Researcher: The target is a WYL domain-containing protein from Flavobacterium: MQIIKRAFEILPKKKKKIKLLYFNHVPDADSNDTIIIRYRFTNAIYYTLDGKDTFETRHVIMRPDSERKLLLTVHGFMRKSKYAITAMPNDVYITKLIGD

The starting antibody Fv, numbered sequentially along each chain, is: VH: EVQLQQSGAELVKPGASVKLSCTASGFDDDDPYYHWVKQRPEQGLEWIGRINAEFGLIKYDPKFQGKATITADTSSNTAYLQLSSLTSEDTAVYYCARGIPMEYWGQGTTLTVSS VL: DIVLTQSQKFMSTSVGDRVSVTCKASQNVGKALAWYQQKPGQSPKALIYSASKRHSGVPDRFTGSGSGTDFTLTISNVQSEDLAEYFCQQYYSNPPTFGGGTKLEIK

Co-folded model of the target and the binder:
Amino acid sequence: MQIIKRAFEILPKKKKKIKLLYFNHVPDADSNDTIIIRYRFTNAIYYTLDGKDTFETRHVIMRPDSERKLLLTVHGFMRKSKYAITAMPNDVYITKLIGD
Amino acid sequence: EVQLQQSGAELVKPGASVKLSCTASGFDDDDPYYHWVKQRPEQGLEWIGRINAEFGLIKYDPKFQGKATITADTSSNTAYLQLSSLTSEDTAVYYCARGIPMEYWGQGTTLTVSS
Amino acid sequence: DIVLTQSQKFMSTSVGDRVSVTCKASQNVGKALAWYQQKPGQSPKALIYSASKRHSGVPDRFTGSGSGTDFTLTISNVQSEDLAEYFCQQYYSNPPTFGGGTKLEIK
Repeated sequence: MQIIKRAFEILPKKKKKIKLLYFNHVPDADSNDTIIIRYRFTNAIYYTLDGKDTFETRHVIMRPDSERKLLLTVHGFMRKSKYAITAMPNDVYITKLIGD
Repeated sequence: EVQLQQSGAELVKPGASVKLSCTASGFDDDDPYYHWVKQRPEQGLEWIGRINAEFGLIKYDPKFQGKATITADTSSNTAYLQLSSLTSEDTAVYYCARGIPMEYWGQGTTLTVSS
Repeated sequence: DIVLTQSQKFMSTSVGDRVSVTCKASQNVGKALAWYQQKPGQSPKALIYSASKRHSGVPDRFTGSGSGTDFTLTISNVQSEDLAEYFCQQYYSNPPTFGGGTKLEIK
């Protein structure tokens, strides 16, 4: 409920634009079986990654055998942007989805 | 019909630089990733690097860092490969590719470095 | 770097035959292996990803199999247009690397 109330707060649209600042994958120093996805967006309140709501911008996932697709929703003030993340064993790809 | 159209063949002298281009058309497209691959008869295919053209996220094979510079222009759906300080070892066919892992390939650009 | 070895550099076959192109990785790559076809004078064309999944438009006579270190591209009912060089490629770790290729001739 608090997140919904904040989503209705009005701020100048240019200052509220969700933009990708940083996206990568990082080897997990503690395991060859996992990788770390890290990102940063402007004007983000919280995220939904693969159906789970979170405030975290760092996620440990199992290293896929070939590929794994994830949906990232970035929630801002009265805005959201959706991204398709394709995690491959060697790299992590991100594409902005139309319809945000 | 998806298409990756690469720039024409280049004949250049050692020590020069060259900039190759790859223009995408016909893609139903939120996938901004372009890869560059070098092909020589005896050395085979070598991945140079890739760019996310929308966000400017770039990775290189360490062997090509300092040799290759990958850039892109989202307004023209074009990726670029710049090769510097050319030597005979840079004589090759250079491909751009798109997709995951590399589903669609351009026609290739022949670069010849000769004195 | 992960080295991919295609031990047969050159293979010869006839229309209607079944041939197998092998690829051995220097370490476990799971199922992160792709196959490409390059016809003479043409650019590579993607055939197989994820070891066994065909790209759209690839005839079902092309099948991929294997995991870990040993991979096979099998061409059933070989056609004359299958004259090409075939490359495997791993994308398990960076940099992604390619096999040396196998040239298939059709008698």

Modeller: All structures and binding effects here are computed, not measured.

Researcher: What is the expected outcome of E to V at heavy-chain position 54?

Modeller: Probably unchanged binding. This CDR-H2 glutamate only grazes target K96, and valine finds no lasting contact. Heavy-chain D30 and P32 also stop packing against target T95, at no apparent cost. The starting design remains the reference, meaning the best design so far.

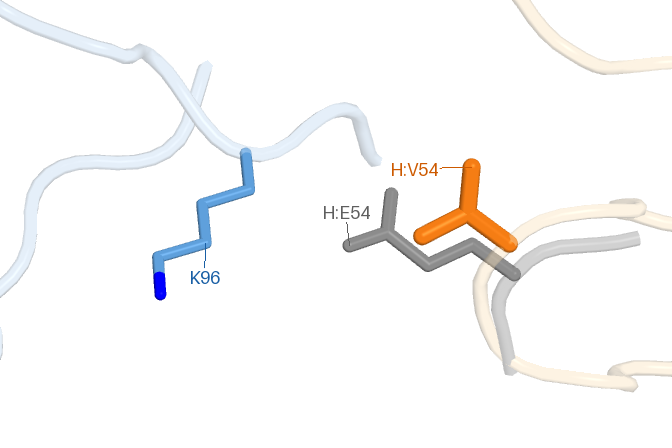
E to V at heavy-chain position 54 near target K96, with the old side chain gray, the new one orange and the target blue. Dashes in these pictures mark polar contacts in a single prediction; only those that persist from model to model count as bonds in the text.

Researcher: Should the mutant with A to H at light-chain position 32 bind worse than the reference?

Modeller: Yes, it is predicted to bind far worse, so alanine stays. In CDR-L1, it makes a backbone-to-backbone hydrogen bond with target D65 and rests against target P89. The mutant cannot be placed on the target with confidence, so it is only an inference that the histidine ring is too bulky here.

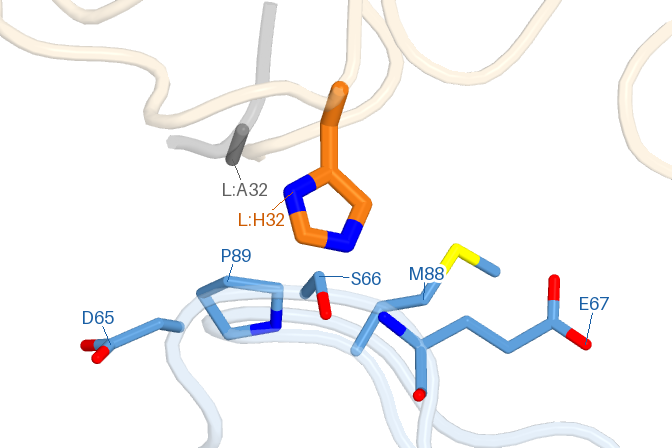
A to H at light-chain position 32, with target D65, S66, E67, M88 and P89.

Researcher: Does P to N at heavy-chain position 32 bring stronger binding?

Modeller: Yes, stronger binding is predicted, and this mutant becomes the reference. The CDR-H1 proline packs against target T95, whereas asparagine has no steady partner. Elsewhere, heavy-chain D31 gains a hydrogen bond to target T95 as heavy-chain D30 loses its packing there, and heavy-chain P101 replaces its neighbour I100 against target M88. The benefit seems indirect: removing the rigid proline may let the loop settle differently.

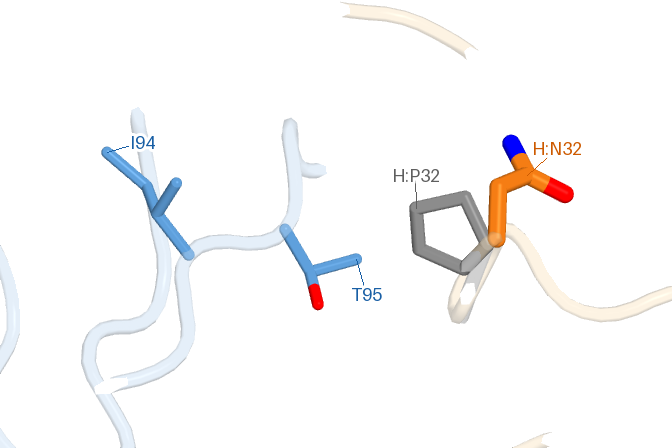
P to N at heavy-chain position 32, with target I94 and T95.

Researcher: The mutant with K to Q at light-chain position 31 and the reference bind about equally. True or false?

Modeller: True, as modelled. The CDR-L1 lysine only brushes target D65 and S66. Glutamine packs against that aspartate and forms a backbone hydrogen bond with it, while heavy-chain K59 loses its hydrogen bond to target H25. The exchange brings no net gain, and lysine stays.

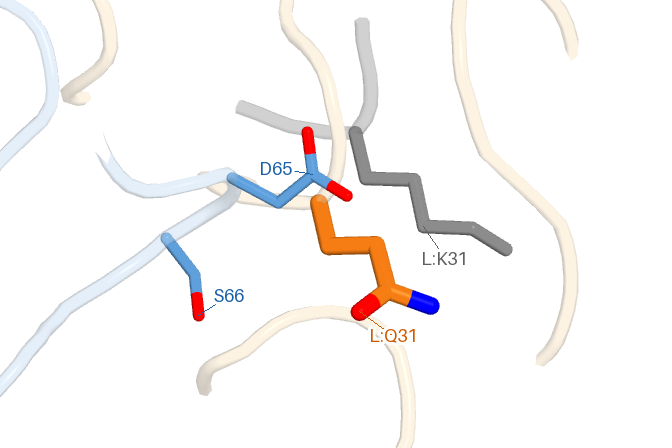
K to Q at light-chain position 31, with target D65 and S66.

Researcher: What should we expect from H to F at heavy-chain position 35?

Modeller: Probably unchanged binding, so histidine stays. Either ring at this CDR-H1 position lies against target Y93, which may be why they are interchangeable. Nearby, heavy-chain I100 trades target T86 for M88, and target T95 loses its hydrogen bond with heavy-chain D31 but regains packing from heavy-chain D30.

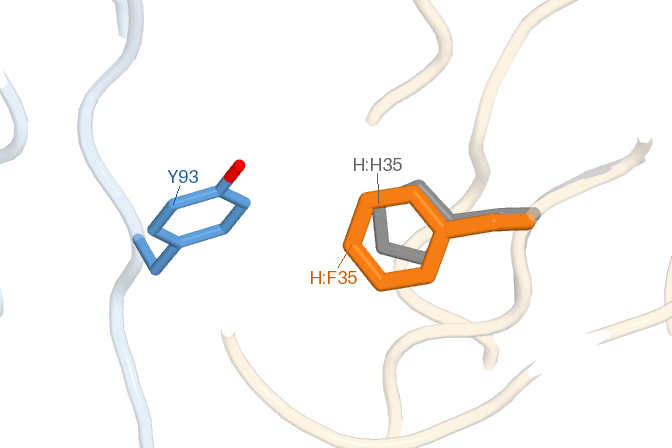
H to F at heavy-chain position 35, with target Y93.

Researcher: Should P to R at heavy-chain position 101 make binding worse?

Modeller: No, the mutant is predicted to bind better and becomes the reference. The CDR-H3 proline packs against target M88; arginine instead forms a salt bridge with target E67, which apparently outweighs its closeness to the positive target K69. Light-chain K31 also gains packing and a backbone hydrogen bond with target D65, which may help. The heavy chain gives up hydrogen bonds from D31 to target T95 and from K59 to target H25, along with the packing of H35 against target Y93.

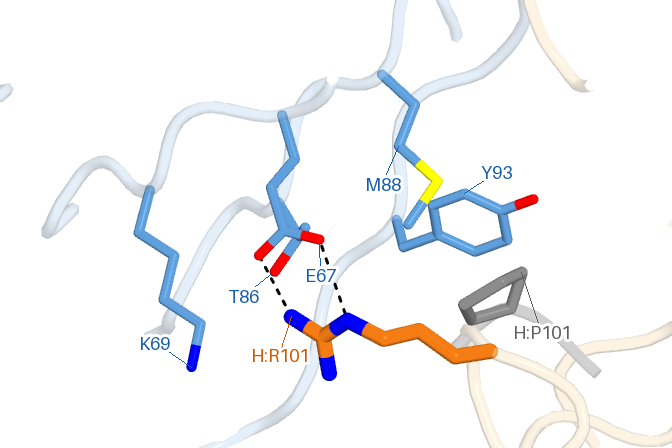
P to R at heavy-chain position 101, with target E67, K69, T86, M88 and Y93.

Researcher: Does E to D at heavy-chain position 103 strengthen binding?

Modeller: No, predicted binding matches the reference. Neither acid at this CDR-H3 position holds a contact with the target, so shortening the side chain plausibly matters little. Glutamate stays.

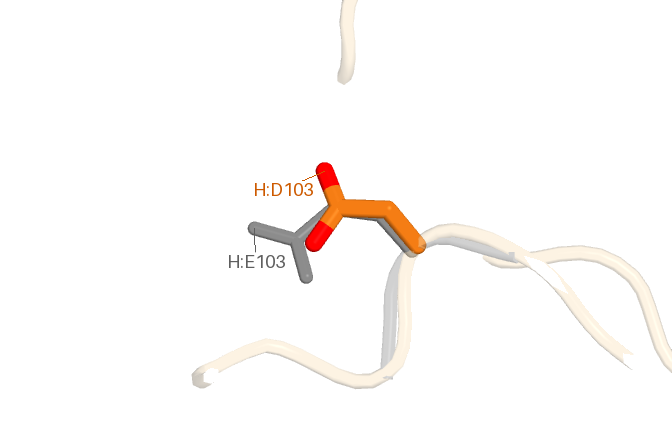
E to D at heavy-chain position 103, with no target residue close enough to draw.

Researcher: N to S at heavy-chain position 52 leaves binding about equal. True or false?

Modeller: True, by prediction. The CDR-H2 asparagine hydrogen-bonds to the backbone of target I94. The shorter serine loses that contact, while heavy-chain F55 picks up packing against target T95. Either the bond contributes little or the new packing compensates. The change is not kept.

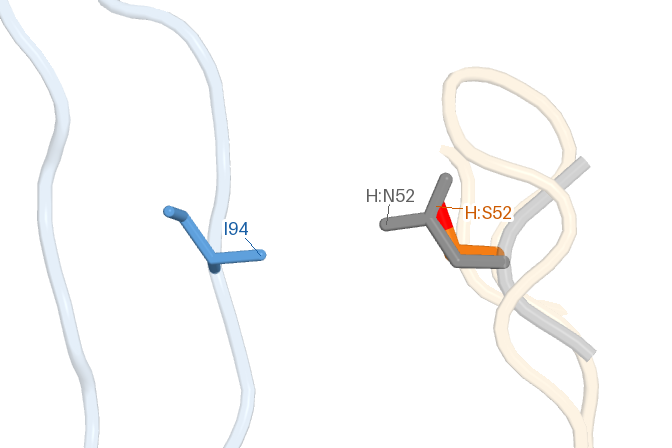
N to S at heavy-chain position 52, with target I94.

Researcher: What is the expected outcome of G to E at light-chain position 30?

Modeller: Probably unchanged binding. The CDR-L1 glycine scarcely reaches target D65. Glutamate packs against it but also brings negative charges together, and those effects may cancel. Glycine stays.

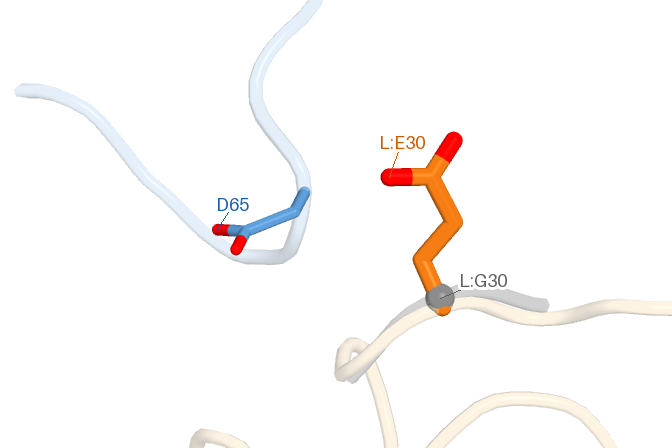
G to E at light-chain position 30, with target D65.

Researcher: On the current reference, should E to V at heavy-chain position 54 weaken binding?

Modeller: No, computed binding is about the same. As before, the CDR-H2 glutamate has only a glancing contact with target K96 and valine has no steady one, so there seems little to lose. The reference stands.

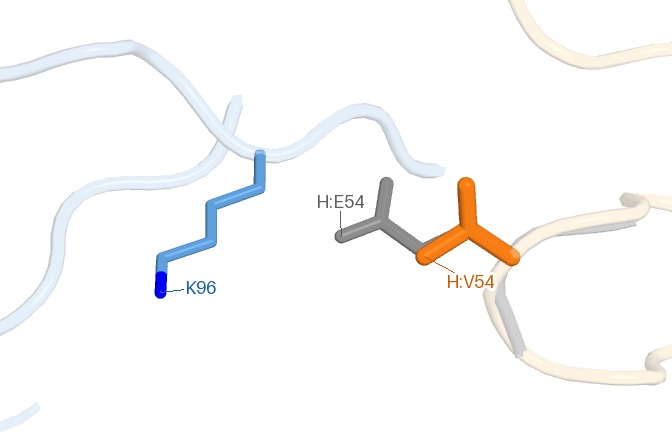
E to V at heavy-chain position 54, with target K96.

Researcher: Does G to I at light-chain position 30 bring stronger binding?

Modeller: No, it is expected to match the reference, and glycine stays. Isoleucine turns a marginal contact with target D65 into packing, and light-chain Y91 gains contact with target S66. There is no charge repulsion this time and still no gain, suggesting that extra packing here is worth little.

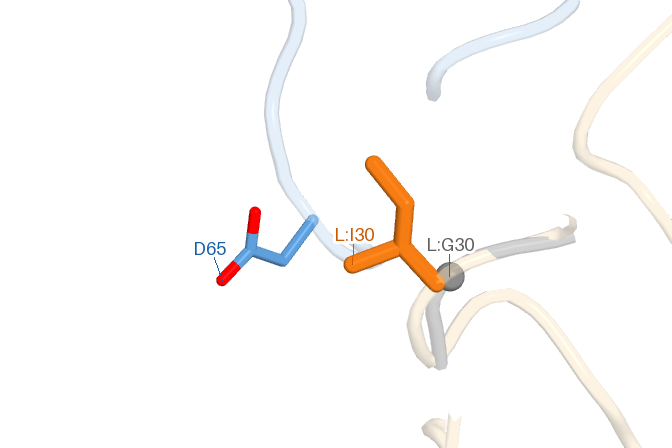
G to I at light-chain position 30, with target D65.

Researcher: The mutant with Y to F at light-chain position 91 binds about as well as the reference. True or false?

Modeller: True, as computed. In CDR-L3, phenylalanine preserves the packing against target M88 and the backbone hydrogen bond with target N90, and adds contact with target S66 and P89. The hydroxyl appears dispensable, but removing it offers no advantage, so tyrosine stays.

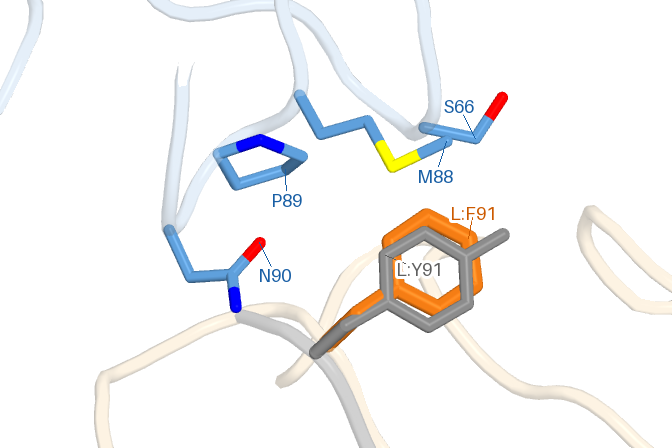
Y to F at light-chain position 91, with target S66, M88, P89 and N90.

Researcher: What should we expect from Y to F at heavy-chain position 33?

Modeller: Probably greatly diminished binding, so the change is dropped. Both rings at this CDR-H1 position pack against target Y93, but only tyrosine hydrogen-bonds to the backbone of target I94. New packing of heavy-chain F55 against target T95 does not make up the loss. The hydroxyl likely anchors the loop by satisfying a polar backbone group on the target strand.

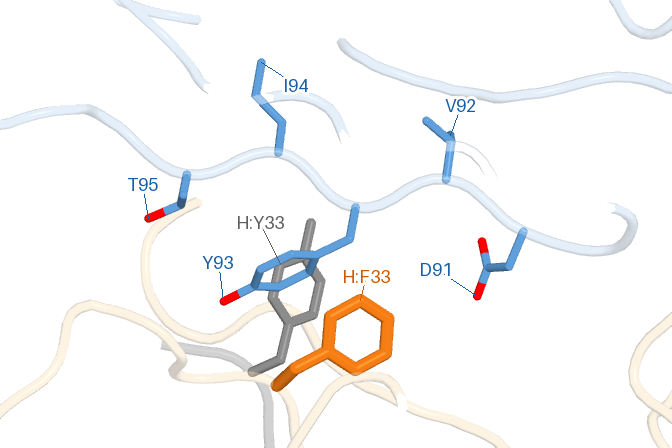
Y to F at heavy-chain position 33, with target D91 through T95.

Researcher: Should the mutant with N to S at light-chain position 94 bind worse?

Modeller: No, the prediction is about the same as for the reference. The CDR-L3 asparagine packs against target N90 and hydrogen-bonds to its backbone and side chain, whereas serine hardly reaches it. The contacts do not explain why this loss is tolerated. Asparagine stays.

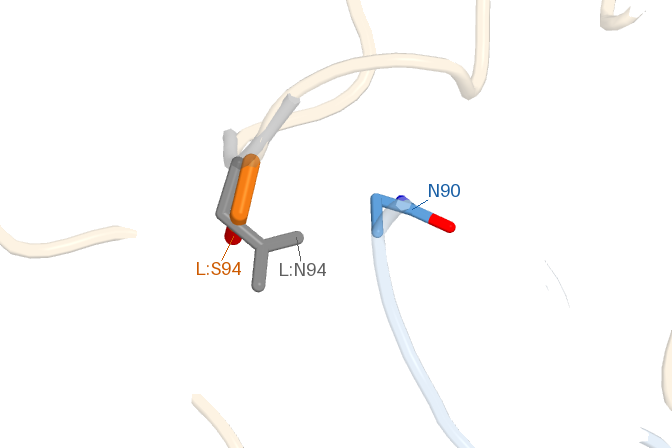
N to S at light-chain position 94, with target N90.

Researcher: Does Y to I at light-chain position 92 strengthen binding?

Modeller: No, predicted binding weakens, and tyrosine stays. In CDR-L3, isoleucine retains the backbone hydrogen bond to target R63 and the contact with target P89, but loses tyrosine's side-chain hydrogen bond and packing with that arginine. Light-chain K31 also stops packing against target D65. A flat ring with a polar tip probably suits arginine better than a branched hydrocarbon does.

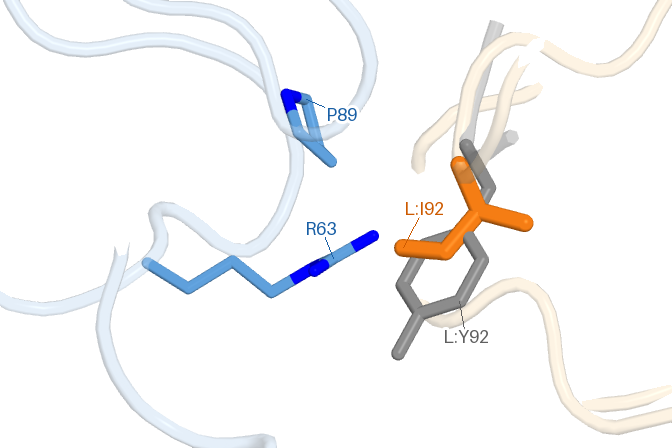
Y to I at light-chain position 92, with target R63 and P89.

Researcher: Which design is best overall?

Modeller: The one carrying P to N at heavy-chain position 32 and P to R at heavy-chain position 101. It is predicted to bind far better than the start, with a confidently modelled interface: VH: EVQLQQSGAELVKPGASVKLSCTASGFDDDDNYYHWVKQRPEQGLEWIGRINAEFGLIKYDPKFQGKATITADTSSNTAYLQLSSLTSEDTAVYYCARGIRMEYWGQGTTLTVSS VL: DIVLTQSQKFMSTSVGDRVSVTCKASQNVGKALAWYQQKPGQSPKALIYSASKRHSGVPDRFTGSGSGTDFTLTISNVQSEDLAEYFCQQYYSNPPTFGGGTKLEIK

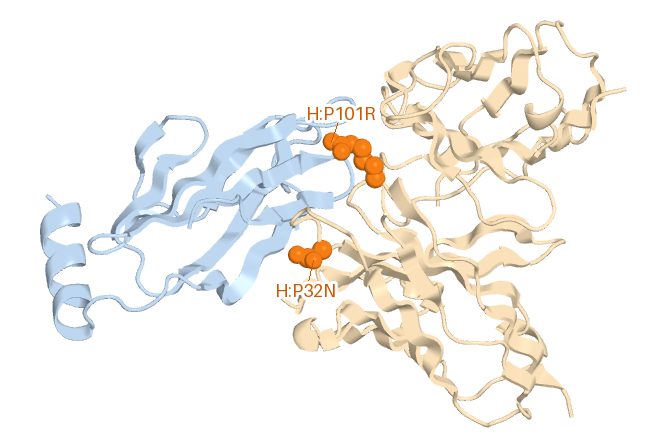
The final complex, with the target pale blue, the antibody pale orange and the changed side chains as orange spheres.

Researcher: What does this target want from a binder?

Modeller: The predictions favor tyrosine at heavy-chain position 33, with its ring against target Y93 and its hydroxyl on the backbone of target I94. They also favor tyrosine at light-chain position 92 against target R63, and a small alanine at light-chain position 32 beside target D65 and P89. In the heavy chain, they prefer arginine to proline at 101, pairing with target E67, and asparagine to proline at 32, probably for loop shape.

Around these, the modelled interface places hydrophobic heavy-chain side chains on the target's strands: F55 against target L20, Y83 and I94, L57 against target F23, and I100 against target T86, M88 and Y93. Positive heavy-chain R50 and K59 pair with target D91. No mutant alters these positions, so their importance is inferred from contacts alone.

The predictions argue against removing the hydroxyl of heavy-chain Y33, putting a bulky histidine at light-chain position 32, or replacing light-chain Y92 with isoleucine. They tolerate the changes tried at heavy-chain positions 35, 52, 54 and 103 and light-chain positions 30, 31, 91 and 94, and give no reward for simply adding packing against target D65.